# Nanobody mutations against S23 ribosomal protein

A lone methionine lies among the largely charged and polar side chains of a helical site on our target, the bacterial S23 ribosomal protein. The binder is a nanobody. Every structure and effect here is predicted, and none rests on a binding measurement.

Target sequence: MRKFKELQIWQLGIEITKAIYKIAEKLPKEERFGIRSQMTRAAVSIPTNIAEGSSRQSDVDFRRFLEIALGSLYELETQLIVLKELSIIDNKELDPIFEIIEQESKMINRFMSKVKTFSNSPTPKPQHLTPKTQPK

Starting nanobody: QVQLQESGGGLVQPGGSLRLSCAASGSISSLSVLGWYRQAPGKQREPVAISVFGSNTNYAEPVKGRFTISRDNAQNKVYLQMNSLKPEDTAVYYCWLYTSELIELSWGQGTQVTVSS

Computed backbone of the complex, before any changes:
């Protein structure tokens, strides 16, 4: 089953990853074991966690992986801000990536809201740690 | 390089409607991120409407329910339908495109929208 490849949050995560690898190629050699490695790892984590979450049977697990993907997205955004503040890469090259990171964040949050809405259906659920008072 | 040209701006009364058009010189694939930004006098350029892969759209809060982004990939055009226009919508409107292959935003020249009585 290849349903995760149809998710636009996954597809944009792949686009972000491609852009980050191009940025990483421009980094000085001395950054190879530092921010370059961290950036590419964070970027790959975004679509990877979306795909893994999509394989889970429960919506709670899916949302948990989407939250992890958001965490990786914000880690990546922070690393790009560091490159900007240190003037290691021209702002003109980073601005497009900041825009698509903003869009990915919005899309993942919107998708999680849809998953949460389905989970708020009146069907009884197993209780592990209980918030009992979710509004519909 | 994709070149963008906006059109359809003008002067309109509050409550009126305008349809902006953006023509692209190259193919707009279903995988592109496209959108509209605007810049009011003395303010920074801000996002208005973003379409990801032709179907996932995000609107700035002030325009939700009033503006609709759409695209025609066969004609390589992007549209912004603006209804219930307010004086606060007065700005130069820019079309833009992002692809990871370019790692840059492509901008048009802009089209002026003025909402006043």
């Amino acid at each position: 089953m290849r349903k995760f490849k149809e998710l636009q949050i996954w597809q944009l995560g792949i686009e972000i990853t491609k852009a980050i690898y191009k940025i990483a190629e421009k980094l000085p050699k001395e950054e190879r074991f530092g921010i370059r490695s961290q950036m590419t790892r964070a970027a790959v984590s975004i679509p990877t966690n979306i795909a893994e979450g999509s394989s889970r049977q429960s919506d709670v697990d899916f949302r948990r992986f989407l939250e992890i993907a958001l965490g990786s997205l914000y880690e990546l955004e922070t690393q790009l801000i560091v490159l900007k503040e240190l003037s290691i890469i021209d702002n003109k090259e980073l601005d497009p990536i900041f825009e698509i990171i903003e869009q990915e964040s919005k899309m993942i949050n919107r998708f999680m809201s849809k998953v949460k809405t389905f989970s708020n259906s009146p069907t009884p659920k197993p209780q592990h740690l209980t918030p009992k008072t979710q509004p519909k | 390089q994709v070149q963008l040209q906006e059109s359809g701006g003008g002067l309109v009364q509050p409550g009126g409607s305008l349809r902006l058009s953006c023509a692209a010189s190259g193919s707009i694939s279903s995988l592109s991120v496209l959108g509209w930004y605007r810049q009011a006098p003395g303010k920074q350029r801000e996002p208005v409407a973003i379409s990801v892969f032709g179907s996932n759209t995000n609107y700035a809060e002030p325009v939700k329910g009033r503006f609709t982004i759409s695209r025609d990939n066969a004609q390589n055009k992007v549209y912004l339908q603006m209804n219930s226009l307010k004086p606060e919508d007065t700005a130069v409107y820019y079309c833009w495109l992002y692809t990871s292959e370019l790692i840059e935003l492509s901008w048009g020249q802009g089209t002026q929208v003025t909402v006043s009585s």

Numbering runs sequentially along each chain, without an antibody scheme. Mutations are always in the binder, and each mutant is compared with the reference, the best design so far.

## 1. Y98M+S100W

Does Y98M+S100W cost any predicted binding?

Result: Yes, binding is lost. In the reference, CDR3 residues Tyr98 and Ser100 rest against target Ile100 and Glu15, respectively. The mutant has no reliable pose. Losing a ring or crowding a small position could each be responsible.

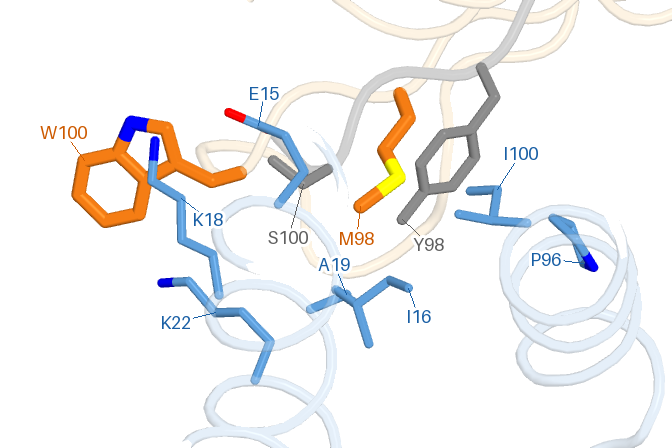
Y98M+S100W near target Glu15 and Ile100, with old side chains gray, new ones orange and target residues blue. The close-ups each come from a single predicted structure, whose polar contacts are dashed; the description keeps to bonds found in a majority of the models.

## 2. Y98N

Is Y98N alone likely to make the binder stickier?

Result: No, likely far less sticky. The model cannot place this mutant with confidence. Short, polar asparagine probably cannot replace the broad ring that covers target Ile100.

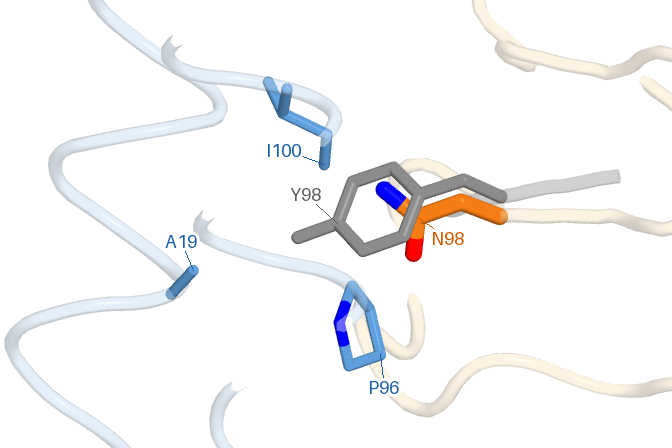
Y98N near target Ala19, Pro96 and Ile100.

## 3. V33P+I103V

Does predicted binding get worse or better with V33P+I103V?

Result: Much better, and this becomes the reference. In CDR1, Val33 only grazes target Leu12, whereas Pro33 sits against target Ile100. In CDR3, Val103 keeps the old isoleucine's contact with target Lys22 and adds Lys18.

Binder Tyr37 gains a hydrogen bond to the backbone of target Asp95. Against that, binder Val52 leaves target Met107, binder Asn58 loses its hydrogen bond to target Gln103, and binder Arg45 nears the like-charged target Lys92. Better nonpolar packing may outweigh these costs, but neither mutation can be credited alone.

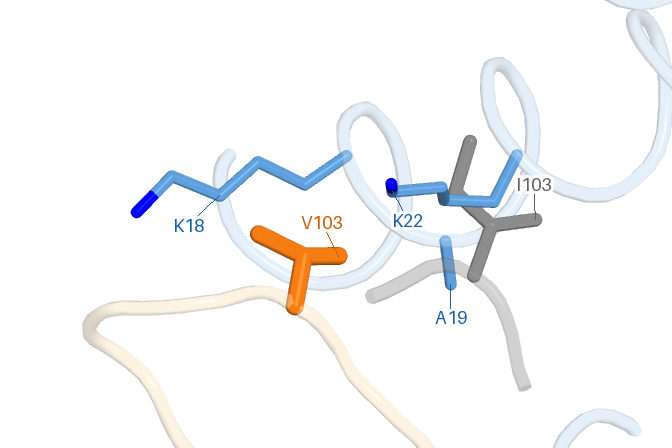
I103V, superposed near target Lys18, Ala19 and Lys22.

## 4. I50T+Y98N

Up, down or flat: predicted binding after I50T+Y98N?

Result: Sharply down. Binder Ile50, in CDR2, lies against target Glu99 and Ile100, while Tyr98 now covers target Ala19, Ile97 and Ile100. Both replacements are smaller and more polar, and no dependable pose remains. Y98N is damaging by itself, so the effect of Thr50 is unclear.

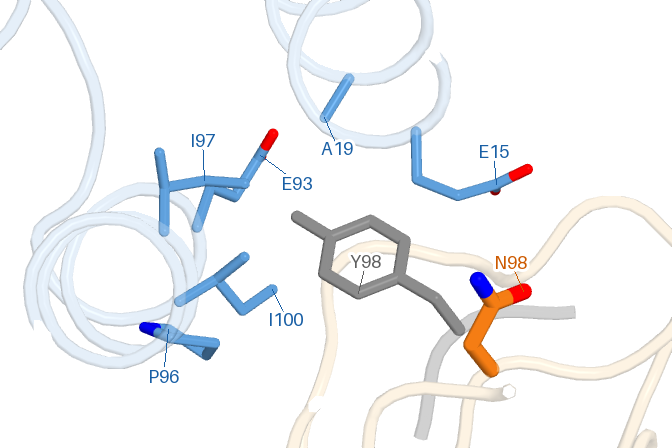
Y98N, superposed near target Ala19, Ile97 and Ile100.

## 5. F53L+Y98P

Is F53L+Y98P expected to cost any binding?

Result: Yes, a great deal. In CDR2, Phe53 spans target Gln8, Gln11, Leu12 and Met107. The mutant gives up both this ring and Tyr98, and its placement is uncertain. Lost packing is a plausible cause, and proline may also distort CDR3.

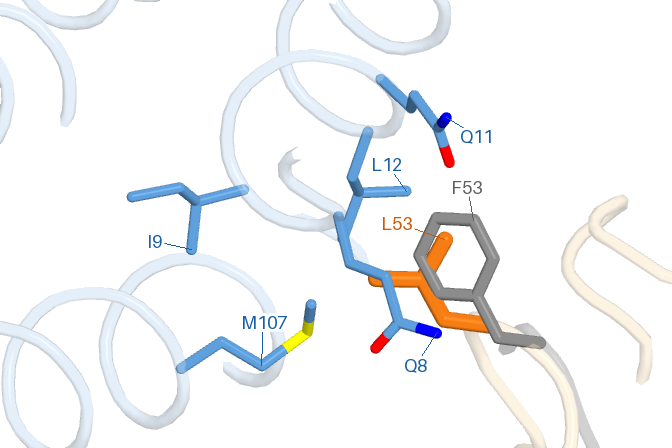
F53L, superposed near target Gln8, Gln11, Leu12 and Met107.

## 6. L31I

Is L31I likely to tighten the binder's grip?

Result: No, binding is likely about unchanged, and the reference stays. This CDR1 side chain trades contact with target Gln11 for Glu15, while binder Glu104 gains a salt bridge to target Lys22. The two similar side chains seem interchangeable, and the salt bridge brings no evident net gain.

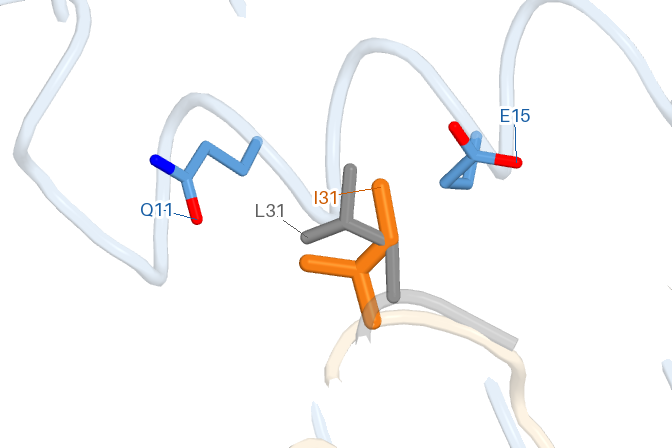
L31I near target Gln11 and Glu15.

## 7. L105R

Should we expect worse or better binding with L105R?

Result: Much worse, most likely. Leu105, in CDR3, nestles against target Glu93 and Pro96; with arginine, no convincing pose emerges. Although arginine could in principle pair with glutamate, this spot appears to need compact, nonpolar packing.

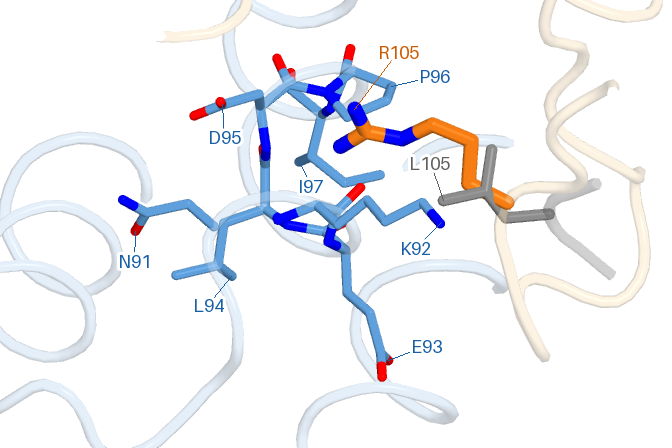
L105R, superposed near target Lys92, Glu93 and Pro96.

## 8. L34V

Does predicted binding rise, fall or stay flat after L34V?

Result: It rises, and Val34 is carried forward. Neither side chain at this CDR1 position touches the target consistently. Elsewhere, binder Tyr98 leaves target Ile100 to pack against target Glu15 and hydrogen-bond to its backbone. Binder Ser100 also gains a hydrogen bond to that glutamate. The benefit is presumably indirect, perhaps through a shift in CDR3.

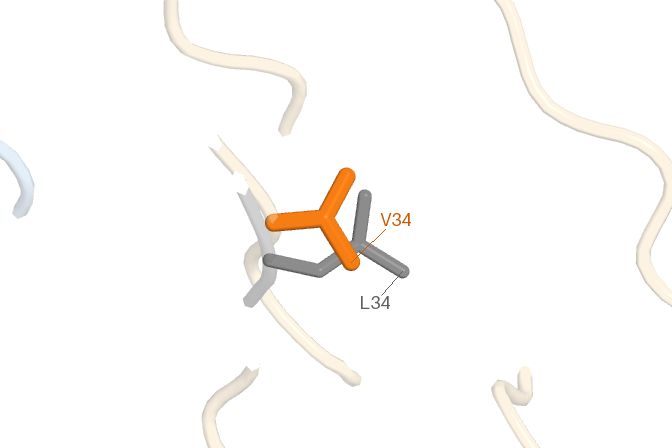
L34V, with no target residue near enough to draw.

## 9. F53E+V103I

Does F53E+V103I carry a cost in modelled binding?

Result: Yes, a heavy one. Phe53's contacts around target Leu12 and Met107, and Val103's with target Lys18 and Lys22, give way to an unreliable pose. The starting design accommodates Ile103, so a charge replacing the ring is the likelier cause, though it is not tested alone.

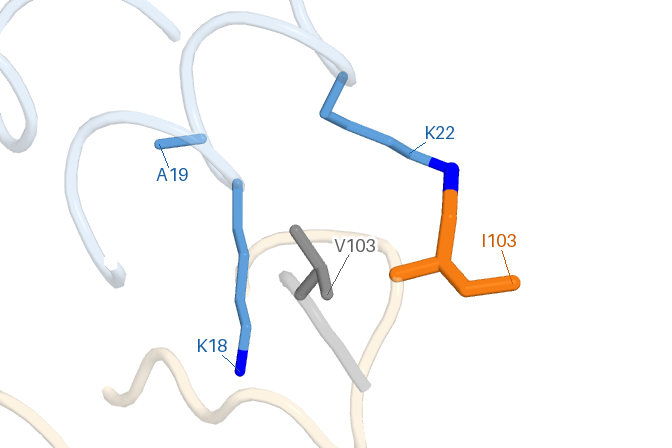
V103I near target Lys18, Ala19 and Lys22.

## 10. Y98A+V103P

Is Y98A+V103P likely to make a stickier binder?

Result: No, likely a far less sticky one. Alanine can reproduce neither Tyr98's hydrogen bonds to target Glu15 nor its coverage of target Ala19. Proline may bend the loop where Val103 meets target Lys18 and Lys22. With no trustworthy pose, the two effects remain entangled.

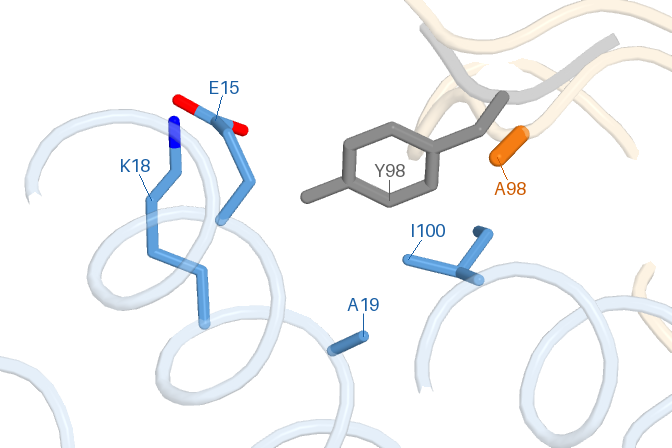
Y98A, superposed near target Glu15, Ala19 and Ile100.

## 11. F53L+Y98W

Which way does predicted binding go with F53L+Y98W, worse or better?

Result: Far worse, with no settled pose. Tryptophan is aromatic, but it is bulkier and lacks the hydroxyl that Tyr98 offers target Glu15. Leucine may also cover target Leu12 and Met107 less well than Phe53. Either could explain the loss.

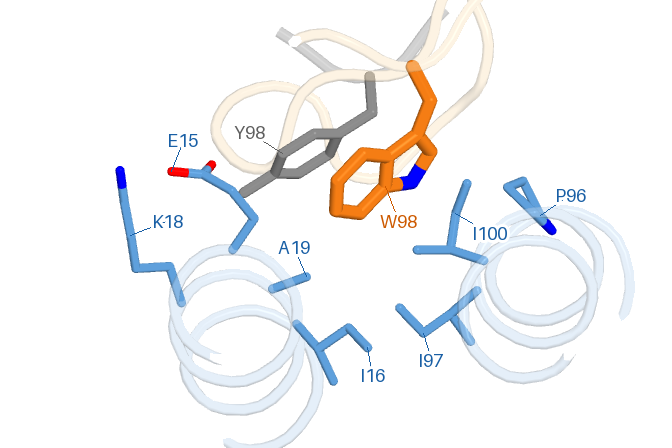
Y98W near target Glu15, Ala19 and Ile97.

## 12. N56D+Y98R

Up, down or flat: expected binding after N56D+Y98R?

Result: Steeply down, and the mutant cannot be placed reliably. In CDR2, Asn56 hydrogen-bonds to target Gln8 and Arg110 and touches Met107. Aspartate removes its donor group, while Arg98 brings a charge toward target Ala19. Any attraction to target Arg110 or Glu15 apparently fails to compensate.

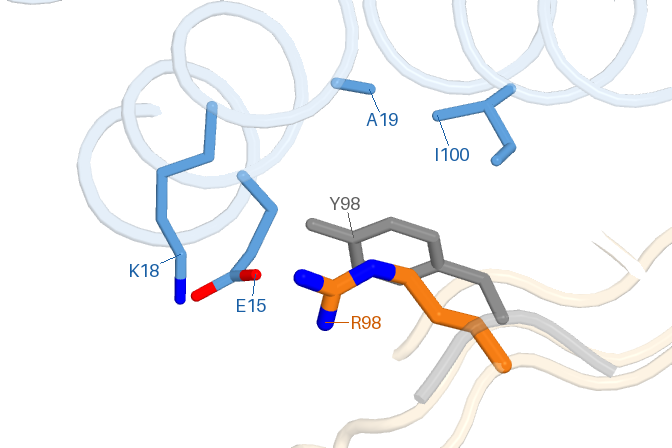
Y98R, superposed near target Glu15, Lys18 and Ala19.

## 13. G54E+T99S

Do we lose any predicted binding with G54E+T99S?

Result: No, it gains binding and becomes the reference. Neither position 54 in CDR2 nor 99 in CDR3 makes lasting target contact, before or after. Binder Tyr98 even loses its packing and backbone hydrogen bond with target Glu15. The contacts do not explain this gain.

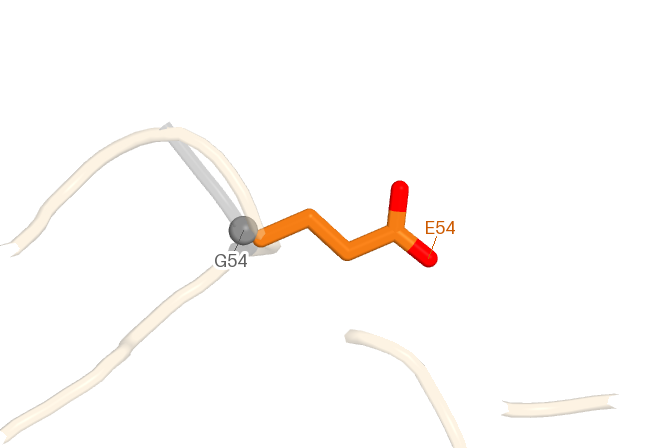
G54E, with no target residue within drawing range.

## 14. Y98E

Is Y98E likely to make the binder hold on more tightly?

Result: No, likely far less tightly. Tyr98 now lies on target Ala19 and Ile97, and glutamate leaves the pose unresolved. As with asparagine, a smaller, more polar group seems a poor match for this nonpolar patch.

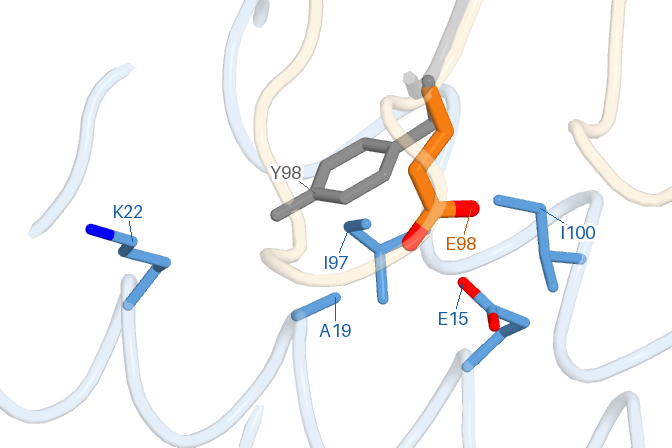
Y98E near target Glu15, Ala19 and Ile97.

## 15. P33F

Is binding predicted to be worse or better with P33F?

Result: Much worse. Phe33 keeps proline's contact with target Ile100 and adds Leu12 and Glu15, but binder Leu31 loses target Gln11 and Glu15. The large ring may displace its neighbor or reshape CDR1, so extra contacts at one position need not help.

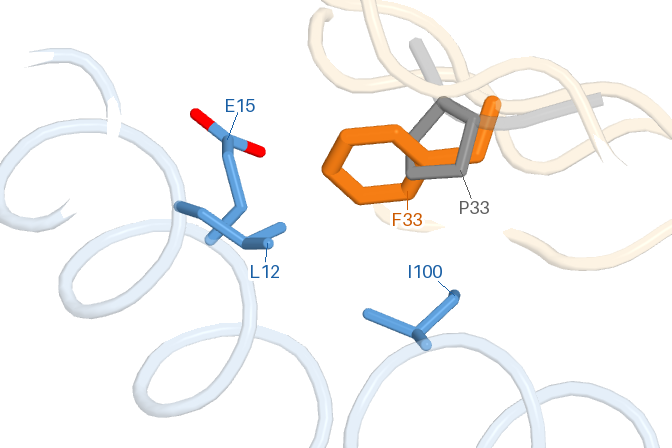
P33F near target Leu12, Glu15 and Ile100.

## The best design

Mutant 13 is best overall, carrying V33P+L34V+G54E+T99S+I103V. It is predicted to bind far better than the start, with a confidently modelled interface.

Final nanobody: QVQLQESGGGLVQPGGSLRLSCAASGSISSLSPVGWYRQAPGKQREPVAISVFESNTNYAEPVKGRFTISRDNAQNKVYLQMNSLKPEDTAVYYCWLYSSELVELSWGQGTQVTVSS

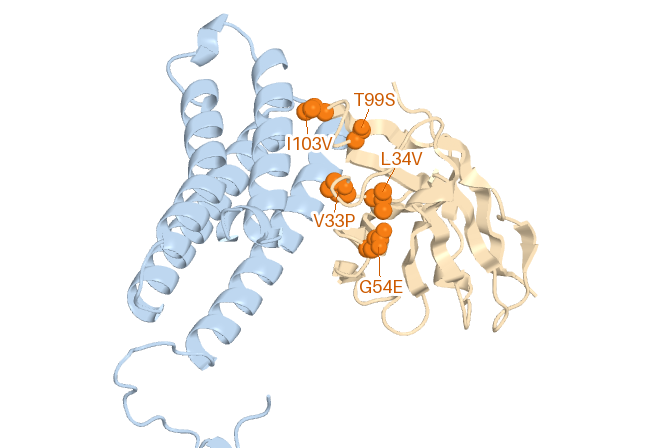
The final complex, with the target pale blue, the binder pale orange and side chains changed from the start as orange spheres.

## What this target wants

The predictions favor nonpolar side chains fitted closely to the helices. Binder Tyr98 covers target Ala19 and Ile97, and every mutant replacing it fares worse. Leu105 suits target Pro96, while compact Pro33 joins Ile50 on target Ile100. Val103 meets target Lys18 and Lys22. Phe53 spans target Leu12 and Met107, though its importance is inferred only from double mutants.

Hydrogen bonds complete the modelled interface: binder Asn56 to target Gln8, Ser100 to target Glu15 and Lys18, Asn58 to target Lys106, and framework Tyr37 and Trp107 to the target backbone. Binder position 31 accepts leucine or isoleucine. Away from direct contact, the predictions favor Val34 and the Glu54/Ser99 pair.

They argue against a small polar or acidic residue at binder position 98, arginine at 105 and a bulky ring at 33.